Researcher: The target is bacterial GlcNAc-PI de-N-acetylase.

Target sequence: MRHAGVKEPMRILALGAHPDDIEVGCGGTLIKYAENGHRIFLMVMTQGGAGGNVSVRRKEQERSAKLLQAEEVFWGGYRDTEVPLGRDLIQTVEEIVRKIDPHFIFVHYHDDTHQDHRHLAMSTITATRYTKNVLFYEGPTTQNFAPTVFVDIQQALDRKIQALEAHASQVQKTNIEGISIADLVRSSAHFRGIQGRVKTAEGFLPLRLFINIGV

Starting minibinder: MELYFLKFDDVSHFFFYYKDENGDNELYFMAKLSRNRDTGSYRLEIGAVLYKKGEIVDYFYAEETFYL

A model of the two together, with the target as the first chain:
Amino acid sequence: MRHAGVKEPMRILALGAHPDDIEVGCGGTLIKYAENGHRIFLMVMTQGGAGGNVSVRRKEQERSAKLLQAEEVFWGGYRDTEVPLGRDLIQTVEEIVRKIDPHFIFVHYHDDTHQDHRHLAMSTITATRYTKNVLFYEGPTTQNFAPTVFVDIQQALDRKIQALEAHASQVQKTNIEGISIADLVRSSAHFRGIQGRVKTAEGFLPLRLFINIGV
Amino acid sequence: MELYFLKFDDVSHFFFYYKDENGDNELYFMAKLSRNRDTGSYRLEIGAVLYKKGEIVDYFYAEETFYL
């Protein structure tokens, strides 16, 4: 009678420097993992204090995490714009990686105009040397991103937008009144869909991607 | 129907969305211009997709790297 679609739930860890980074980069992918019975964990390095009120942004991230069905949000405890490059950040990420023992890790691509994104990406490469699946996501400040891995998010796009819109203090902070970051994200999904041969997609670059043929 | 422009640091995003009165035809256009800080080069990606009744009927994608 009982044939679950997922016999062995996976553990998925997504890393972001600031509140909303994860949702922009891989929110649709995380929704699909959660809807298929997998366990979602978020790690956010700062509370986004340079871009707004920290208590507001923390609450927004926690609300979004509920919409993503994330099991837990871990906080790195760094100040916005001050995510370091070096041993301290590597150890901070390693602690969570050891605790979760994730099957998949998602993090910012390392070519990015934002210092915090670059530092987190570089430190994560070192901190995840024993994890088989590590994928880079893109965001609005990402550069030279030519993705080769795609996740079809057609069934998750609306929920991705809802999770992003939980960051109410942030989504309207654009140079055009009435045009939000959510509008950009929706268009970007169609853009990557072209490359992925689907209607809408999230695109990734692998550091490592293990293809498991057989059980 | 307008071409929208959003800029985040040195990364510029251009996009526009059109849907006709019936909702049968949709057009998505997007372009992304970014700069490689190490080389000083620029990378332009452009894409568009035309849907008719939810099915792709035409598309293009192009990219180029260049210097100013």

Modeller: All structures and outcomes here are computer predictions, with nothing measured in a lab.

Researcher: The first change is binder Asp10 to His, at a loop position that only grazes target Thr113. What happens?

Modeller: The variant is a poorer predicted binder than the start, so Asp10 stays. It has no reliable modelled placement on the target, so contacts cannot explain the loss.

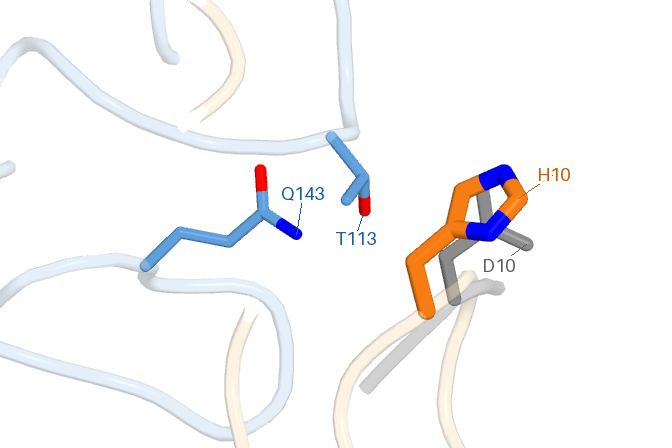
Binder Asp10 to His near target Thr113 and Gln143, with the old side chain gray, the new one orange and target residues blue. These views use one predicted model apiece and draw its polar contacts as dashes; only those that persist from model to model count as bonds in the text.

Researcher: What about Tyr4 to Arg? This tyrosine in the binder's first strand rests against target Ile179.

Modeller: It ranks about level with the start and is not kept. Arginine retains the Ile179 contact and adds a salt bridge to target Asp183. The cost of drawing both charges out of water may cancel their attraction.

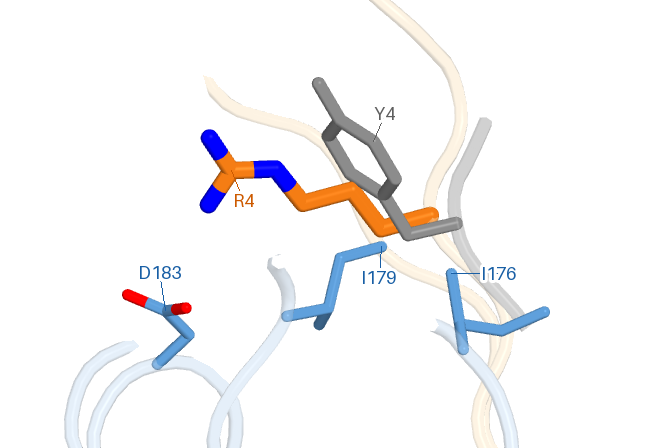
Tyr4 to Arg, with target Ile176, Ile179 and Asp183.

Researcher: In the binder's second strand, His13 touches target Pro140 and Leu184 and hydrogen-bonds to the Pro140 backbone. How does His13 to Tyr fare?

Modeller: It is predicted to improve binding and becomes the running best. Tyrosine makes the same contacts, so the cause is not obvious, though its larger, less polar ring may fit these nonpolar neighbours better.

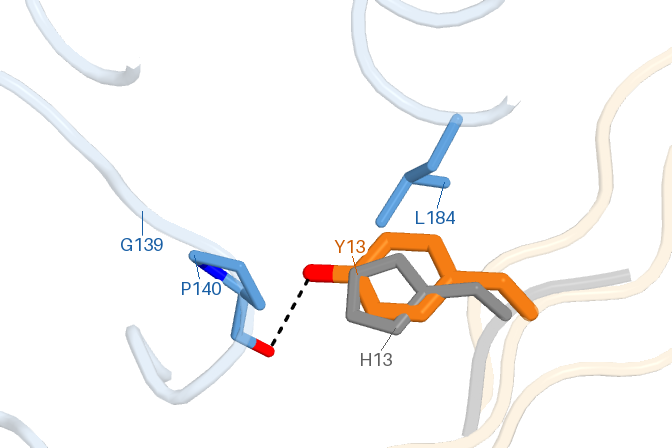
His13 to Tyr, with target Gly139, Pro140 and Leu184.

Researcher: Next come Lys32 to Gly and Tyr59 to Leu together. Binder Lys32, in the third strand, forms a salt bridge with target Glu138 and a hydrogen bond to the Thr142 backbone, close to the like charge of Arg192. Binder Tyr59, in the fifth strand, lies against target Ile194.

Modeller: The pair ranks far lower than the running best and is dropped. No dependable bound structure emerges. Glycine cannot make lysine's side-chain bonds and tends to destabilize strands, but this variant alone cannot assign blame.

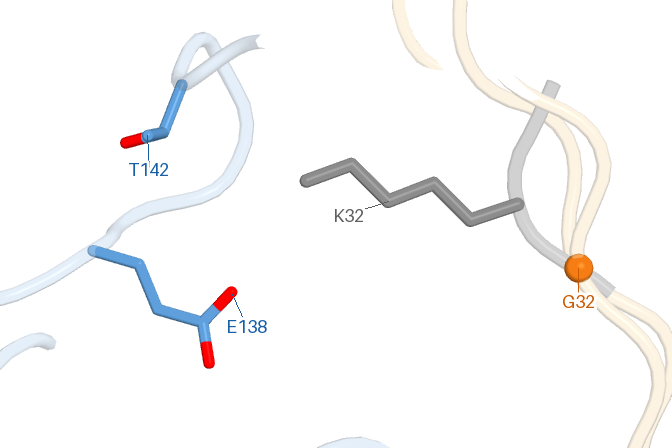
Lys32 to Gly, with target Glu138 and Thr142.

Researcher: And Tyr59 to Leu alone, replacing that ring against target Ile194?

Modeller: Predicted binding is essentially unchanged, and Tyr59 stays. Leucine hardly reaches Ile194, so that contact seems dispensable. This points to losing binder Lys32 as the likely problem in the pair.

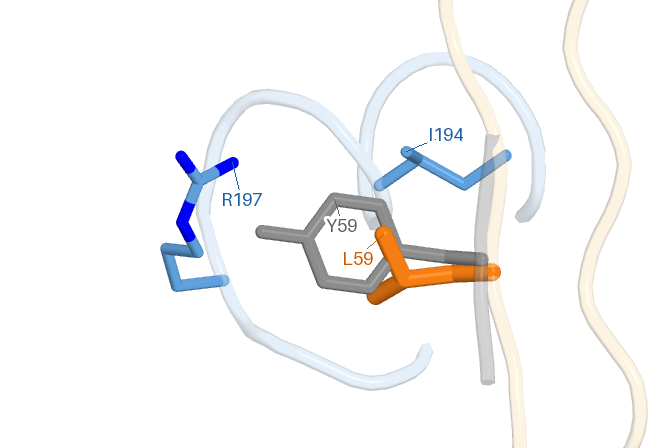
Tyr59 to Leu, with target Ile194 and Arg197.

Researcher: Binder Val11, in the second strand, sits against target Thr141. What does Val11 to Leu do?

Modeller: It is predicted to bind far worse, so valine remains. Leucine still touches Thr141, leaving the drop unexplained by contacts. Perhaps the spot needs a shorter side chain, or valine's branching near the backbone supports the strand.

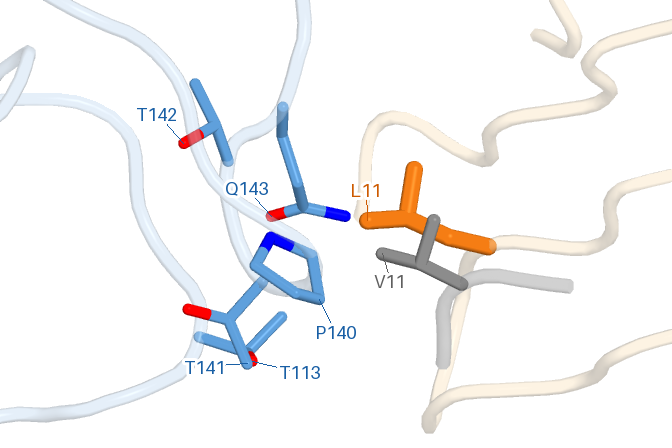
Val11 to Leu, with target Thr113 and Pro140 through Gln143.

Researcher: In the binder's fourth strand, Glu45 touches target Phe191 and forms a salt bridge with Arg192. What about Glu45 to Met?

Modeller: That is a much poorer predicted binder and is set aside. Methionine preserves the Phe191 contact but loses the salt bridge. The negative charge probably matters, especially with target Arg192 so near the binder's positive Lys32.

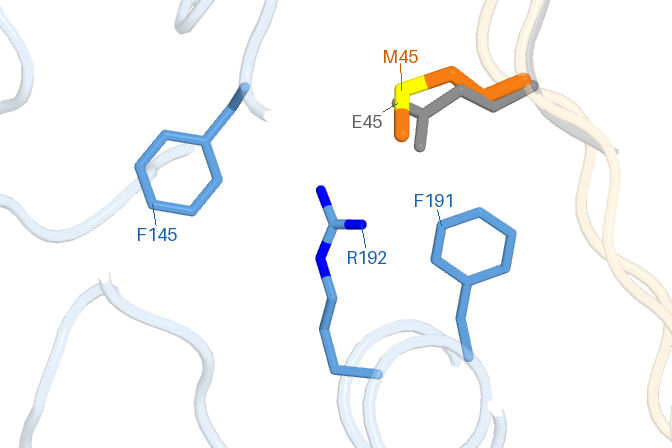
Glu45 to Met, with target Phe145, Phe191 and Arg192.

Researcher: Tyr28 to Phe and Ser34 to Glu come together in the binder's third strand. The tyrosine touches and hydrogen-bonds to target His190, while the serine contacts target Gln143.

Modeller: This variant ranks higher, and both changes join Tyr13 in the running best. Phe28 gives up the hydrogen bond but nestles among target Ser187, His190, Phe191 and Ile194. Glu34 keeps the Gln143 contact and hydrogen-bonds to the backbone of target Asn144. Elsewhere, binder Arg43 gains contact with Asn144, while binder Tyr51 stops packing against His190. Broader ring packing, the new bond or both could be responsible.

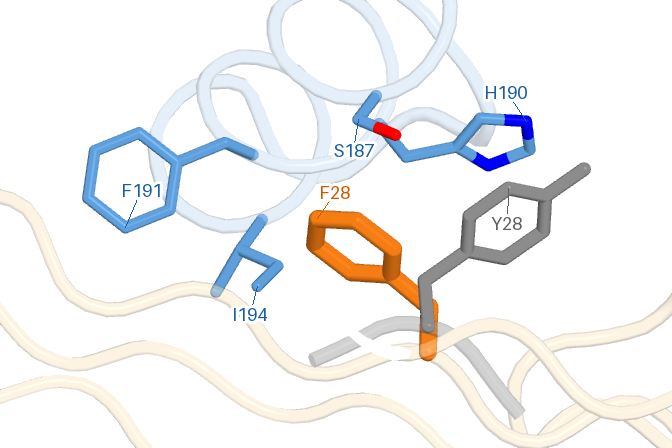
Tyr28 to Phe, with target Ser187, His190, Phe191 and Ile194.

Researcher: Binder Gly47, in the fourth strand, only brushes target Phe191 and Ile194. How does Gly47 to Met compare?

Modeller: It is predicted to impair binding greatly, so glycine stays. Methionine presses against both residues, and binder Ile56 now reaches Ile194 too. However, binder Arg43 loses its hydrogen bond to the target Phe145 backbone, and binder Tyr59 and Tyr61 lose packing against target Arg197 and Gln195, respectively. The added bulk may shift the sheet on the target helix.

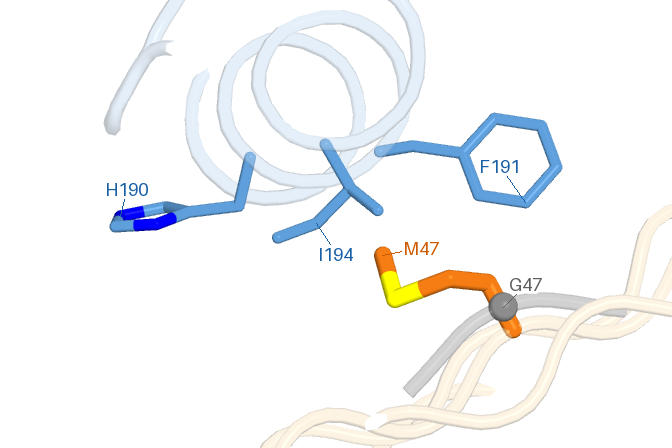
Gly47 to Met, with target His190, Phe191 and Ile194.

Researcher: What about Phe28 to Ile with Glu34 to Met? The binder's ring contacts target Ser187, His190, Phe191 and Ile194, and its glutamate engages target Gln143 and the Asn144 backbone.

Modeller: Together they rank far lower, and neither is kept. Isoleucine reaches only His190, and methionine touches Gln143 without bonding to Asn144. Binder Arg43 also loses its bond to target Phe145. Reduced packing and lost hydrogen bonds could both contribute, in unknown shares.

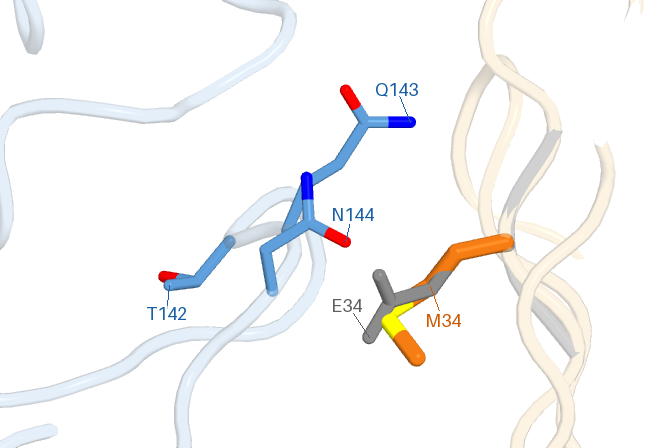
Glu34 to Met, with target Thr142, Gln143 and Asn144.

Researcher: Binder Tyr13 lies against target Pro140 and Leu184 and hydrogen-bonds to the Pro140 backbone. What follows from Tyr13 to Phe?

Modeller: The two rank about equally, and tyrosine is retained. Phenylalanine loses the bond but touches both residues, suggesting that the ring matters more than the hydroxyl.

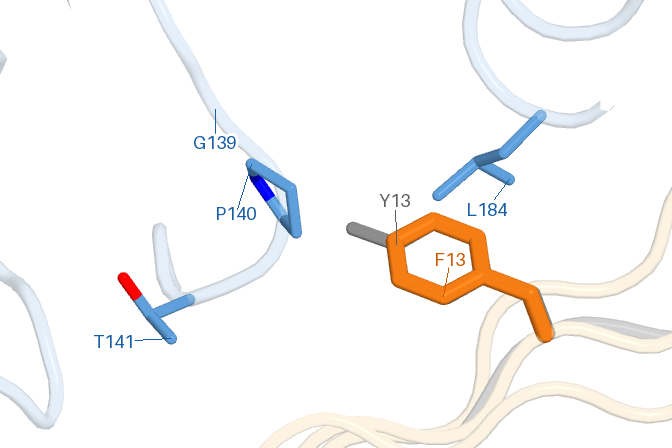
Tyr13 to Phe, with target Gly139, Pro140, Thr141 and Leu184.

Researcher: Next is Tyr4 to Phe with Arg43 to Tyr. Binder Tyr4 touches target Ile179. Binder Arg43, in the fourth strand, contacts target Asn144 and hydrogen-bonds to the Phe145 backbone.

Modeller: This combination is predicted to bind worse and is discarded. The Ile179 and Asn144 contacts survive, but the Phe145 bond disappears. That loss is a plausible cause, although the changes are not separated here.

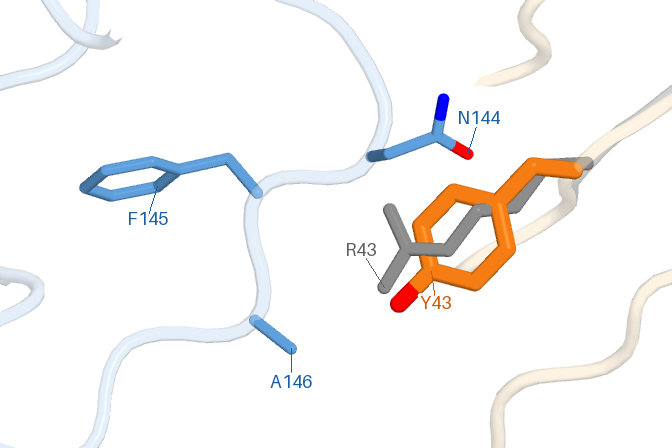
Arg43 to Tyr, with target Asn144, Phe145 and Ala146.

Researcher: And Arg43 to His alone, at that same contact with target Asn144 and Phe145?

Modeller: It ranks lower, so Arg43 remains. Histidine makes no consistent target contact, and binder Tyr59 loses its packing against target Arg197. Both replacements suggest that arginine's long reach to the target backbone is useful.

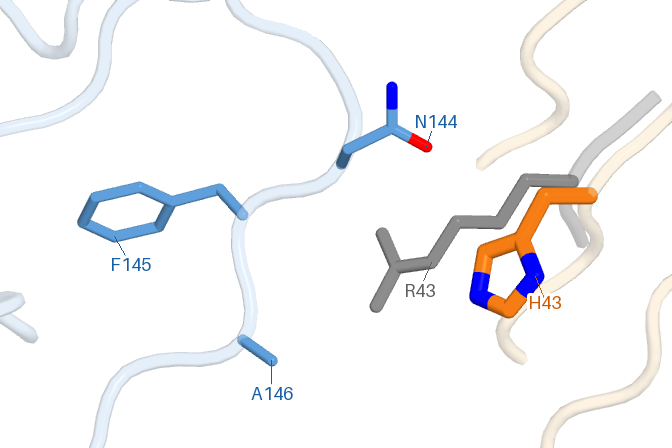
Arg43 to His, with target Asn144, Phe145 and Ala146.

Researcher: What does Phe28 to Asp do, where the binder's ring meets target Ser187, His190, Phe191 and Ile194?

Modeller: It gives a poorer predicted binder, and Phe28 stays. Aspartate touches and hydrogen-bonds to His190 but misses the others. Binder Arg43 and Tyr51 lose their bonds to the target backbone at Phe145 and Lys199, and binder Tyr59 no longer rests against target Arg197. A small, charged group probably cannot replace a ring on this largely nonpolar patch.

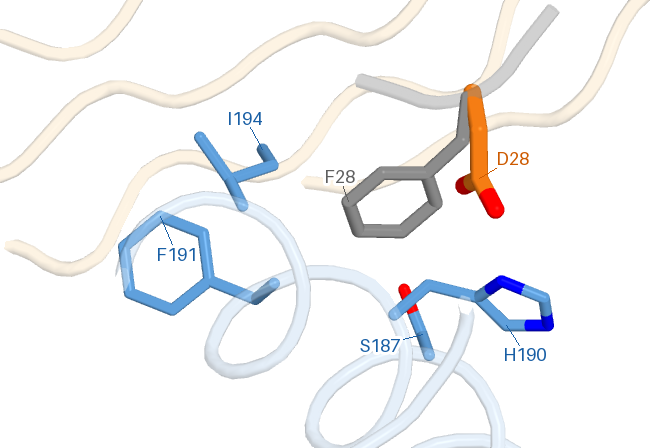
Phe28 to Asp, with target Ser187, His190, Phe191 and Ile194.

Researcher: How about Tyr13 to Asn, where the binder's tyrosine spans target Pro140 and Leu184 and bonds to the Pro140 backbone?

Modeller: The change is predicted to impair binding and is not adopted. Asparagine keeps only the Leu184 contact. Binder Lys32 and Tyr61 also lose hydrogen bonds to target Thr142 and Gln195, respectively. Taken with histidine and phenylalanine, this suggests that the position prefers a large, fairly nonpolar ring.

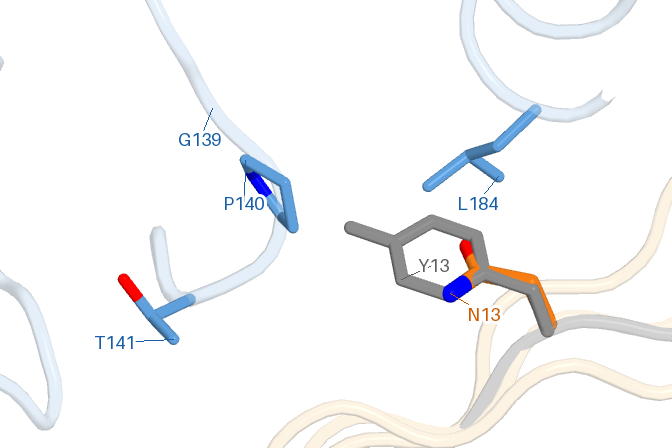
Tyr13 to Asn, with target Gly139, Pro140, Thr141 and Leu184.

Researcher: Gly54, in a binder loop, makes only slight contact with target Lys199. What happens with Gly54 to Asp?

Modeller: The variant is a better predicted binder and becomes the running best. Aspartate forms a salt bridge with Lys199, and binder Tyr51 settles against target His190 again. Pairing opposite charges probably helps secure this loop against the target.

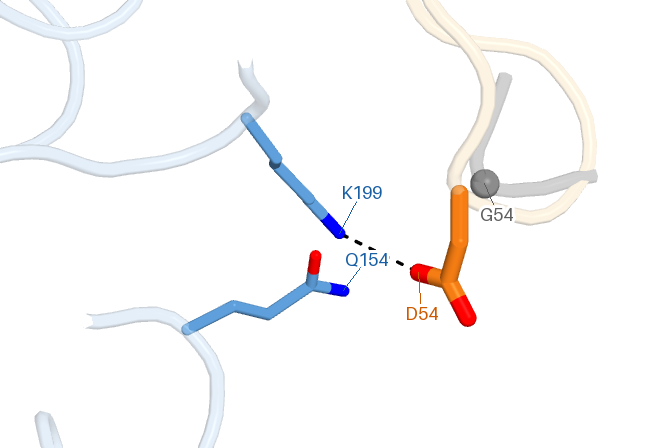
Gly54 to Asp, with target Gln154 and Lys199.

Researcher: Which design is best overall?

Modeller: The one carrying His13 to Tyr, Tyr28 to Phe, Ser34 to Glu and Gly54 to Asp. It is predicted to bind far better than the start, with a confidently modelled interface.

Final sequence: MELYFLKFDDVSYFFFYYKDENGDNELFFMAKLERNRDTGSYRLEIGAVLYKKDEIVDYFYAEETFYL

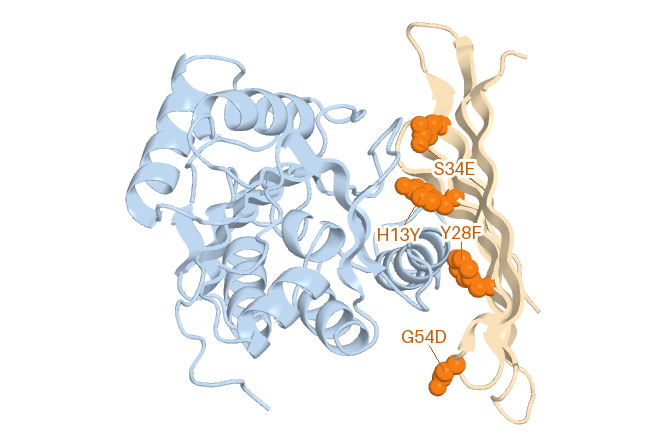
The final complex, with the target pale blue, the binder pale orange and side chains that differ from the start as orange spheres.

Researcher: What does this target want from a binder?

Modeller: The predictions favor a sheet with aromatic rings on the target's nonpolar patches: Tyr or Phe at binder position 13 against target Pro140 and Leu184, and Phe at 28 against the target helix around Phe191. Binder Phe8, Phe15, Met30 and Tyr61 extend that packing, though their contributions are untested.

They also favor complementary charges, with binder Lys32, Glu45 and Asp54 facing target Glu138, Arg192 and Lys199, respectively. Binder Arg43 and Glu34 supply hydrogen bonds to the target's loop backbone, although Glu34 is favored only as part of a paired change.

The predictions argue against extra bulk at binder positions 11 and 47, small polar residues at 13 and 28, histidine at 10, and removing the charged side chains at 32, 43 or 45. An added contact is not enough by itself: the salt bridge from position 4 brings no predicted gain, and the extra packing at 47 comes at the expense of contacts elsewhere.